# Designing a minibinder against a TF-B3 domain-containing protein

The starting design was a helical minibinder of 93 residues, set against a TF-B3 domain-containing protein from Crotalaria pallida.

Target sequence: MAVNHATKAPRALGELIVVYDASKDHFDVDEEFLKKHHTSLGVNWNIYTSEGTRYKFYFSQGFVTITGKVLGGWKHFCEEKNINDGDKVVFQYLGFSKFNYIPAEPNQNGAKMRQNEE

Starting binder: SEELKKLLKEIIDLQKEQKELIEFIRKEGKADEFMKSFGLTEEQMKKFVSNIKEFIENPPDLEEGEKKLVIKHTKKNIGKQREFREKIKKERQ

Predicted complex (target, then binder):
């Protein structure tokens, strides 16, 4: 029953930013993120969206230094969310393999705004 | 399908092999050397074993291409573990 009357900031423990590479079905997890959070990360990651849907990623911990990969669920997520090749995708880490997906603001507005202002 | 069941079985067998290789290394008293060689802390090593167990007991629902990717990456890891085991065997002959 926490009431954050002073702020509306989510209680994120960190951020994971991934650039979608459409030629791959997987991504390498940022090493600095893993250094901070690896002990609370399991094999099944839960990705929550503002619409209330839940996606699952399969995380495979690496065997050389602090590394790891998401080997499952990523491509499907990107397709479902219409993520384009090269787009940055932002996840807020909530702990215990739980993440909030943070949708990008519409970037086409920059180009459209210039056209519409003419 | 029969292909998906075959791929899943292969993944499970590889995960079991990983666990057995790690247990061999620990049993031979080489766990610290092993972790140092790969830049792993004891905490990461314990987590790695725990994650293998979780996968075996509750395999994630993976598509065919994802299963093949898991097989590819797991084989790379096992190769490194097998090399370390062979090093131990040569030292103890």
């Amino acid at each position: 029953m926490a009431v954050n009357h002073a702020t509306k900031a989510p209680r994120a423990l960190g951020e994971l930013i991934v650039v979608y590479d459409a030629s791959k079905d997987h991504f390498d997890v940022d090493e600095e993120f893993l250094k901070k959070h690896h002990t609370s990360l399991g094999v099944n990651w839960n990705i929550y969206t503002s619409e209330g849907t839940r996606y699952k990623f399969y995380f495979s911990q690496g065997f050389v230094t602090i590394t790891g990969k998401v080997l499952g669920g990523w491509k499907h997520f990107c397709e479902e969310k219409n993520i384009n090749d090269g787009d940055k995708v932002v996840f807020q880490y909530l702990g215990f393999s739980k993440f909030n997906y943070i949708p990008a603001e519409p970037n086409q507005n920059g180009a459209k705004m210039r056209q519409n202002e003419e | 399908s029969e292909e998906l069941k075959k791929l899943l079985k292969e993944i499970i067998d590889l995960q079991k092999e990983q666990k057995e290789l790690i247990e061999f290394i620990r049993k031979e008293g080489k766990a610290d050397e092993f972790m140092k060689s790969f830049g792993l802390t004891e905490e990461q090593m314990k987590k790695f074993v725990s994650n293998i167990k979780e996968f075996i007991e509750n395999p994630p629902d993976l598509e065919e291409g994802e299963k093949k990717l898991v097989i590819k990456h797991t084989k790379k890891n096992i190769g490194k573990q097998r090399e370390f085991r062979e090093k131990i065997k040569k030292e103890r002959q």

All structures and outcomes here were computed, and none came from an assay.

The binder's Ile22, Phe34, Phe38, Phe48, Asn77 and Gln81 gathered around the target's Phe63. Helix 3 ran past target residues 38–44 and Gln61, while helix 4 and the preceding loop covered the target's Tyr58 and Leu71. Each round altered the reference, the best design so far, and was compared with it.

## Round 1: Lys47→Thr/Phe48→Tyr

With Lys47→Thr/Phe48→Tyr, predicted association deteriorated sharply. In helix 3, Lys47 had hydrogen-bonded to the backbone of target Leu41, which the shorter threonine only grazed. Tyr48 kept the packing against target Gln61 and Phe63, but binder Asn51 lost its hydrogen bond to Gln61. The starting design remained the reference.

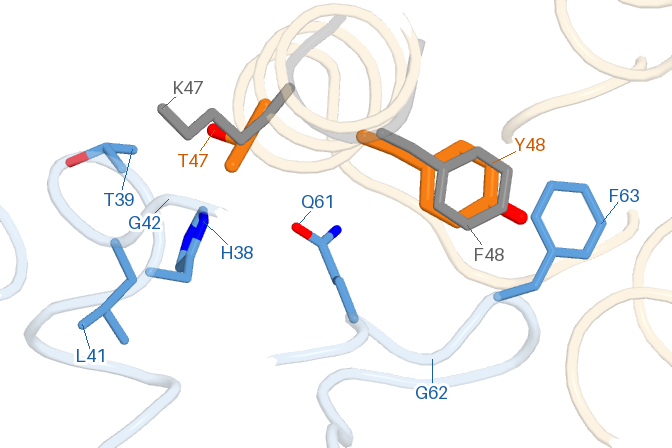
Lys47→Thr/Phe48→Tyr near target Leu41, Gln61 and Phe63, with old side chains gray, new ones orange and target residues blue. Only one of the repeated predictions is pictured each time, with dashes for its possible hydrogen bonds; the text goes by what most predictions agree on, which may be fewer bonds.

## Round 2: Phe48→Tyr/Asn77→Met

The Phe48→Tyr/Asn77→Met variant was predicted to bind better, and became the reference. Tyr48 added a backbone hydrogen bond to target Gln61. In helix 4, Met77 lay against target Phe63 as asparagine had, offering the ring a greasier partner. Neither substitution was isolated, but tyrosine's presence here suggested that threonine had caused the previous loss.

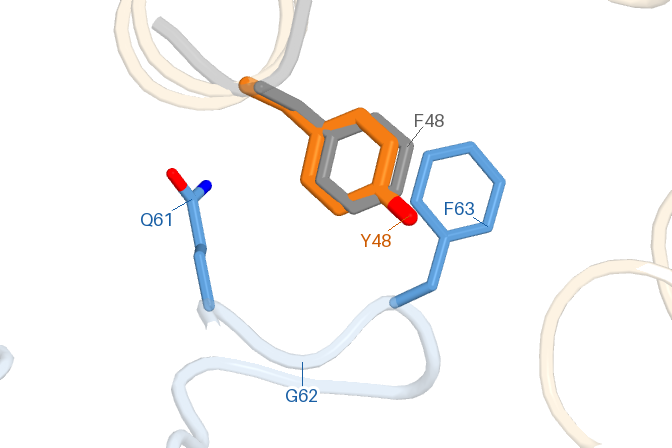
Phe48→Tyr beside target Gln61, Gly62 and Phe63.

## Round 3: Tyr48→Gln/Leu69→Asn

After Tyr48→Gln/Leu69→Asn, computed affinity fell far below that of the reference, which stood. Gln48 hydrogen-bonded to the backbone of target Gly62 and Phe63 but let go of Gln61. In helix 4, Asn69 traded packing on target His26 and Leu71 for hydrogen bonds to Asp25 and His26. The new polar contacts apparently could not replace hydrophobic burial, and bonds elsewhere were lost too.

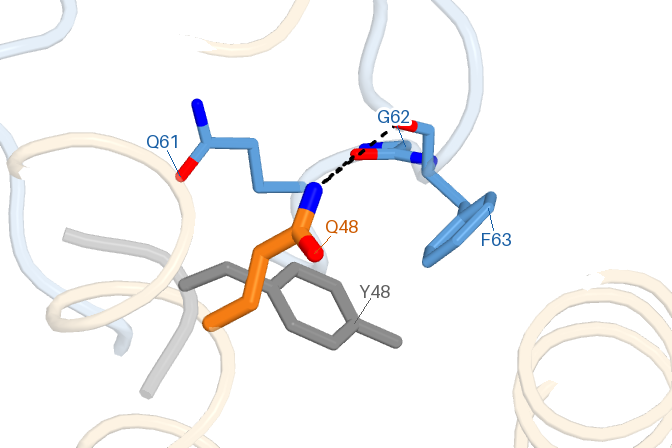
Tyr48→Gln beside target Gln61, Gly62 and Phe63.

## Round 4: Gln44→Glu/Val70→Ile

For Gln44→Glu/Val70→Ile, the predicted verdict was a severely impaired binder, and the reference stayed. Gln44, in helix 3, had rested on target His38 and Ile66, and Val70, in helix 4, on Tyr58 and Leu71. The variant could not be placed reliably. A partly buried charge may have been costly, but contacts could not settle this.

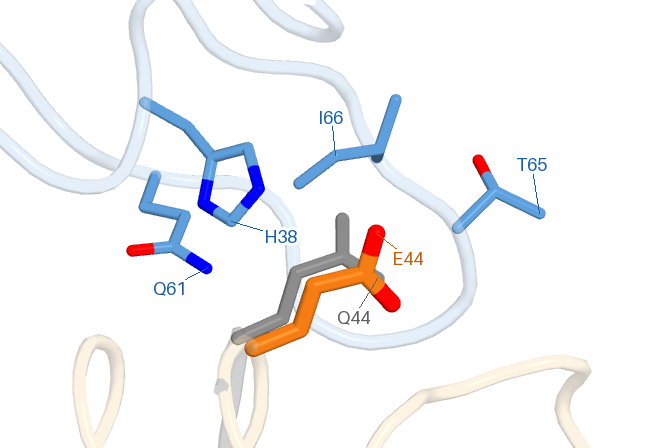
Gln44→Glu with target His38, Gln61, Thr65 and Ile66.

## Round 5: Ile12→Ala/Glu54→Asp

With Ile12→Ala/Glu54→Asp, modelled association weakened greatly, so both were dropped. Glu54, in helix 3, had hydrogen-bonded to target Asn44 and the Val43 backbone. Aspartate, one carbon shorter, kept only packing on Val43. Position 12, in helix 1, had no lasting target contact either way, although alanine might have loosened the binder's fold.

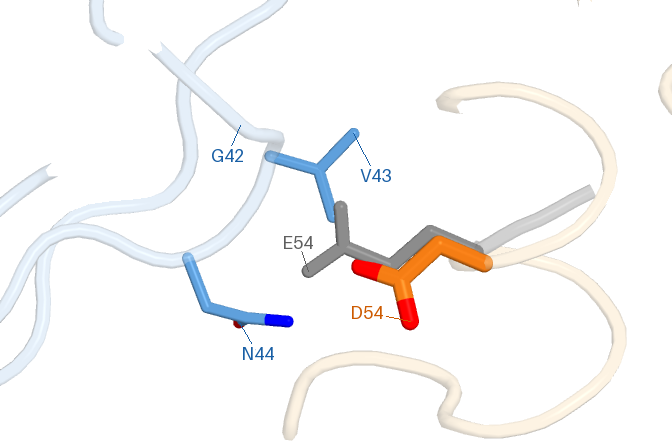
Glu54→Asp beside target Gly42, Val43 and Asn44.

## Round 6: Val70→Trp

The Val70→Trp variant was expected to bind more tightly, and became the reference. The broad indole kept valine's contacts with target Tyr58 and Leu71 and extended to Phe59 and Ser60, probably filling spare room. Helix 3 adjusted too: Asn51 took over from Lys47 in bonding to the target's Leu41 backbone, Glu54 gained a bond to the Asn44 backbone, and Phe55 moved from Tyr58 to Val43.

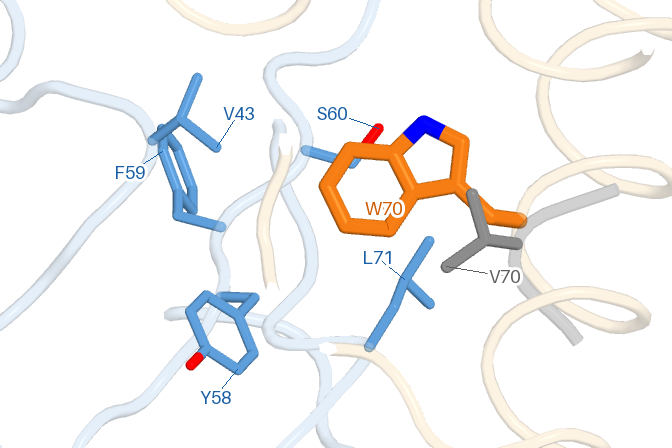
Val70→Trp among target Val43, Tyr58, Phe59, Ser60 and Leu71.

## Round 7: Phe38→Met/Lys80→Trp

After Phe38→Met/Lys80→Trp, predicted affinity was about level, and the reference was retained. Met38, in helix 2, preserved the backbone hydrogen bond to target Thr65 and touched Phe63. Trp80, in helix 4, reached target Val64, where lysine had made no stable contact. Binder Phe55 meanwhile left target Val43, perhaps offsetting these additions.

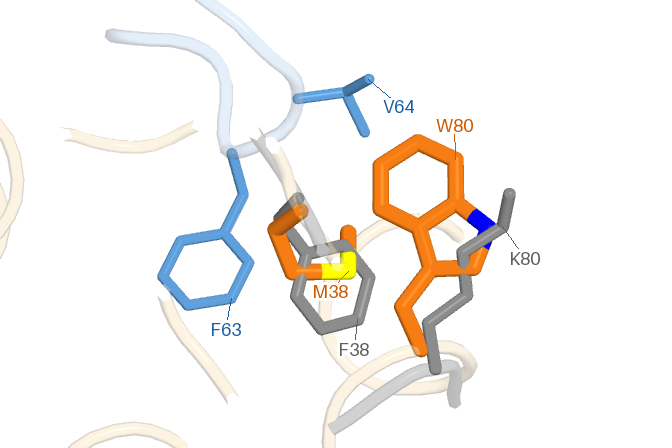
Phe38→Met/Lys80→Trp near target Phe63 and Val64.

## Round 8: Gly39→Asp/Leu62→Phe

Gly39→Asp/Leu62→Phe was judged an impaired binder in the prediction, and was set aside. Both positions lay in loops. Asp39 pressed on target Thr65, which glycine had only brushed, and Phe62 met target Tyr58 as leucine had. Binder Pro60 lost contact with target Val43. Either lost glycine flexibility or the bulkier ring could have been responsible.

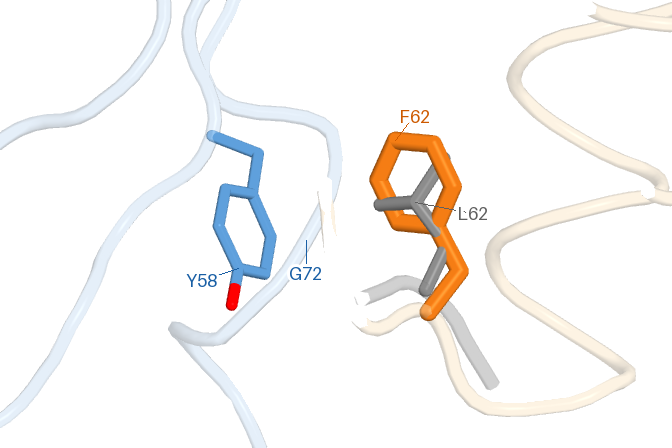
Leu62→Phe near target Tyr58 and Gly72.

## Round 9: Lys47→Phe

With Lys47→Phe, predicted association worsened markedly, leaving the reference in place. Lysine had lain along target Thr39 and Leu41, but the ring retained only Thr39. The binder's Gln44 and Glu54 also each lost a hydrogen bond. Since threonine had likewise pulled away from Leu41, this site seemed to suit a long, flexible side chain.

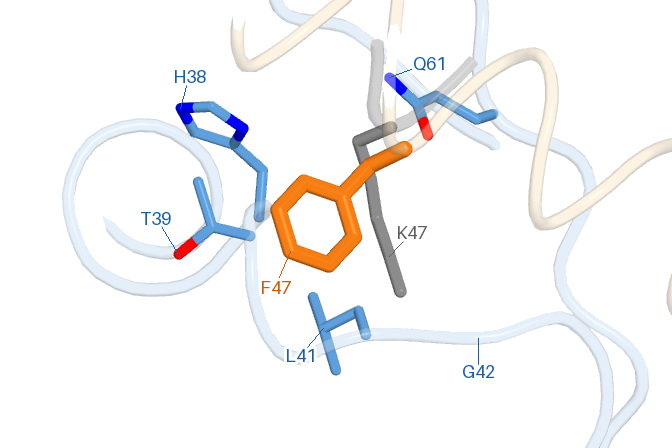
Lys47→Phe with target His38, Thr39, Leu41 and Gln61.

## Round 10: Glu54→Asp/Leu62→Val

The Glu54→Asp/Leu62→Val variant was predicted to be far less able to bind, and was discarded. It yielded no dependable pose. Both side chains had been shortened, plausibly withdrawing position 54 from target Val43 and Asn44 and position 62 from Tyr58, but their effects could not be separated.

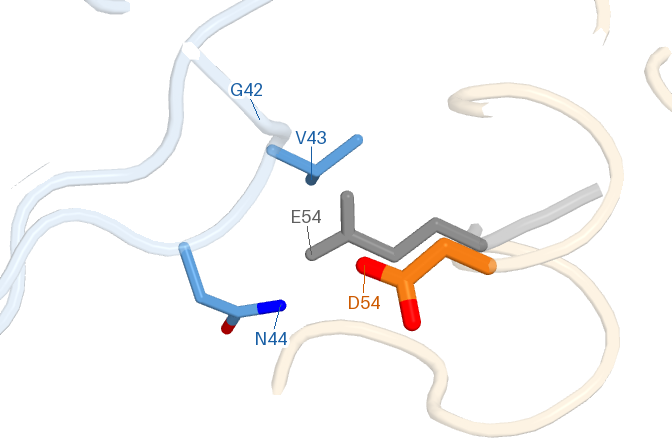
Glu54→Asp near target Gly42, Val43 and Asn44.

## Round 11: Glu66→Gly

After Glu66→Gly, computed affinity dropped steeply, and the reference stood. Glu66, in helix 4, had lain on target Gly72 and hydrogen-bonded to the Gly73 backbone. Glycine instead made a backbone bond to target Asp25 as the binder shifted, losing contacts with His38, Thr39 and Thr65. The glutamate probably anchored the pose, and glycine may also have destabilized the helix.

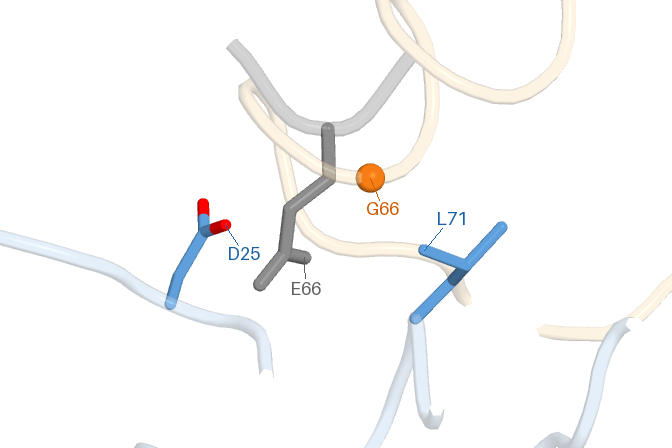
Glu66→Gly near target Asp25 and Leu71, with the old binder laid onto the new pose.

## Round 12: Asp61→Gln

For Asp61→Gln, the predicted verdict was an equivalent binder, and the reference was kept. Both residues merely skimmed target Tyr58 from their loop, suggesting that charge mattered little here. A new contact between binder Leu40 and target Val64 brought no evident benefit.

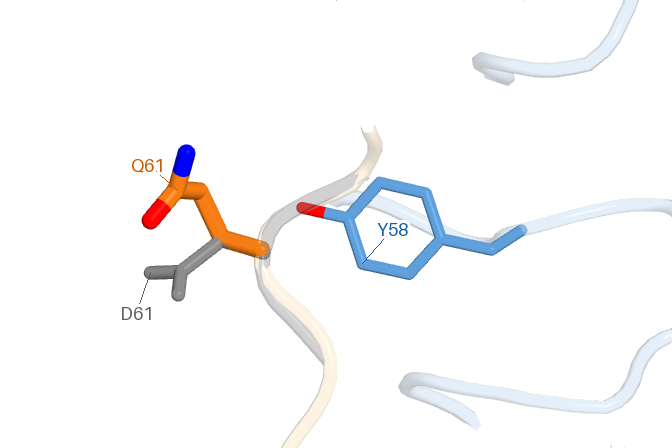
Asp61→Gln beside target Tyr58.

## Round 13: Phe38→Val/Gly39→Phe

With Phe38→Val/Gly39→Phe, modelled association deteriorated severely, and neither was carried forward. No trustworthy pose emerged. Branched valine fits helices poorly, and a ring replacing glycine might have crowded target Thr65. Either could have disturbed position 38's backbone bond to that residue.

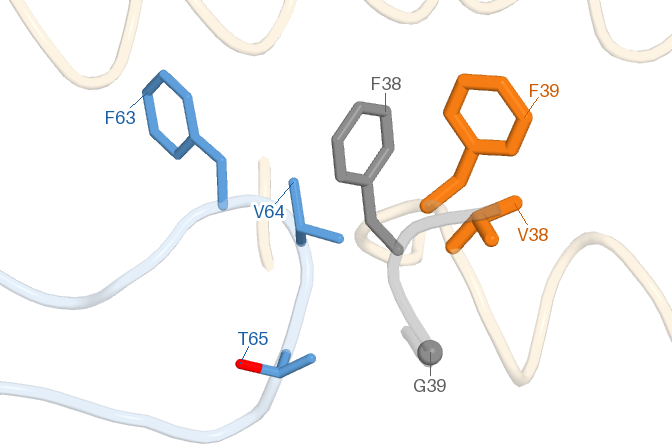
Phe38→Val/Gly39→Phe near target Phe63, Val64 and Thr65.

## Round 14: Tyr48→Phe/His73→Tyr

The Tyr48→Phe/His73→Tyr variant was predicted to bind better, and became the reference. The restored Phe48 packed against target Gln61 and Phe63 and made a backbone bond to Gln61, so the hydroxyl appeared dispensable. In helix 4, Tyr73 covered target Lys69 and Leu71 as histidine had. Its larger ring may have buried them better, but neither substitution could be credited alone.

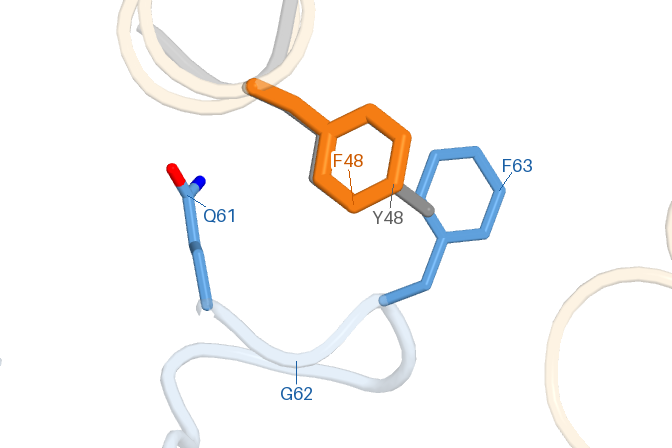
Tyr48→Phe beside target Gln61, Gly62 and Phe63.

## Round 15: Phe34→Leu/Glu54→Leu

After Phe34→Leu/Glu54→Leu, expected affinity lay far below that of the reference, which stayed. The model gave no reliable placement. The substitutions removed a helix 2 ring that had met target Phe63 and a carboxylate that had bonded to Val43 and Asn44, and either might have mattered.

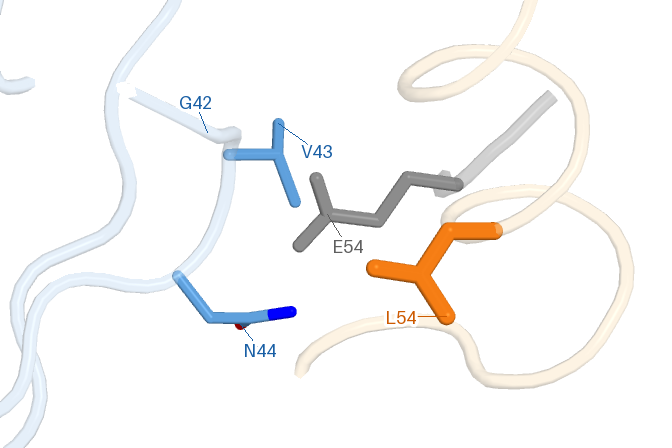
Glu54→Leu near target Gly42, Val43 and Asn44.

## Round 16: Glu54→Leu

For Glu54→Leu alone, the predicted verdict was a greatly impaired binder, and it was not kept. Leucine held no lasting target contact, forfeiting glutamate's packing on Gly42 and Val43 and its hydrogen bonds to Val43 and Asn44. Binder Gln44 and Phe48 also lost hydrogen bonds. Together with the aspartate variants, this suggested a need for both reach and a polar tip.

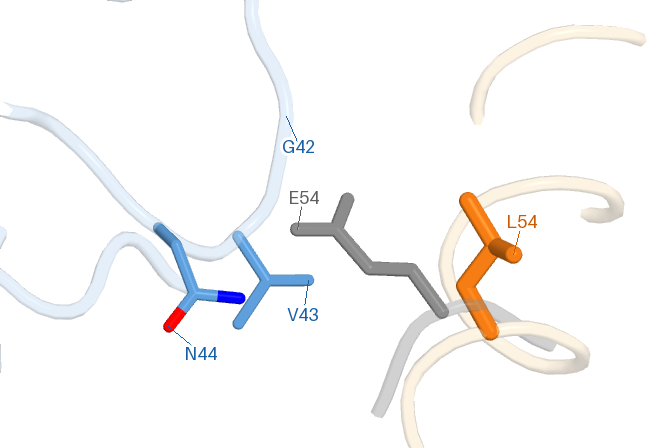
Glu54→Leu with target Gly42, Val43 and Asn44.

## What the target wants

The best design came from round 14 and carried Val70→Trp/His73→Tyr/Asn77→Met. It was predicted to bind far better than the start, with a confidently modelled interface.

Final binder: SEELKKLLKEIIDLQKEQKELIEFIRKEGKADEFMKSFGLTEEQMKKFVSNIKEFIENPPDLEEGEKKLWIKYTKKMIGKQREFREKIKKERQ

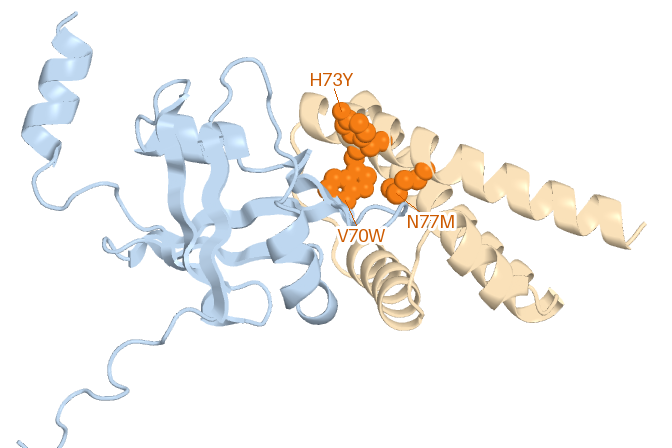
The final complex, with the target pale blue, the binder pale orange and side chains differing from the start as orange spheres.

The predictions favored a hydrophobic enclosure for the target's Phe63, built from binder Ile22, Phe34, Phe38, Leu40, Met77 and an aromatic ring at position 48. Around the target's Tyr58 and Leu71 they favored large aromatics, most clearly Trp70, with Tyr73 alongside.

The polar margins called for long side chains: Glu54 reaching the target's Val43 and Asn44, Glu66 reaching Gly73, and Lys47 lying along Thr39 and Leu41. Binder Gln44 and Asn51 supplied further hydrogen bonds.

The predictions argued against shortening these anchors or making them hydrophobic. Less certainly, because the substitutions came in pairs, they disfavored polar replacements at binder positions 48 and 69, a charge at 44, and replacing Gly39 or Leu62.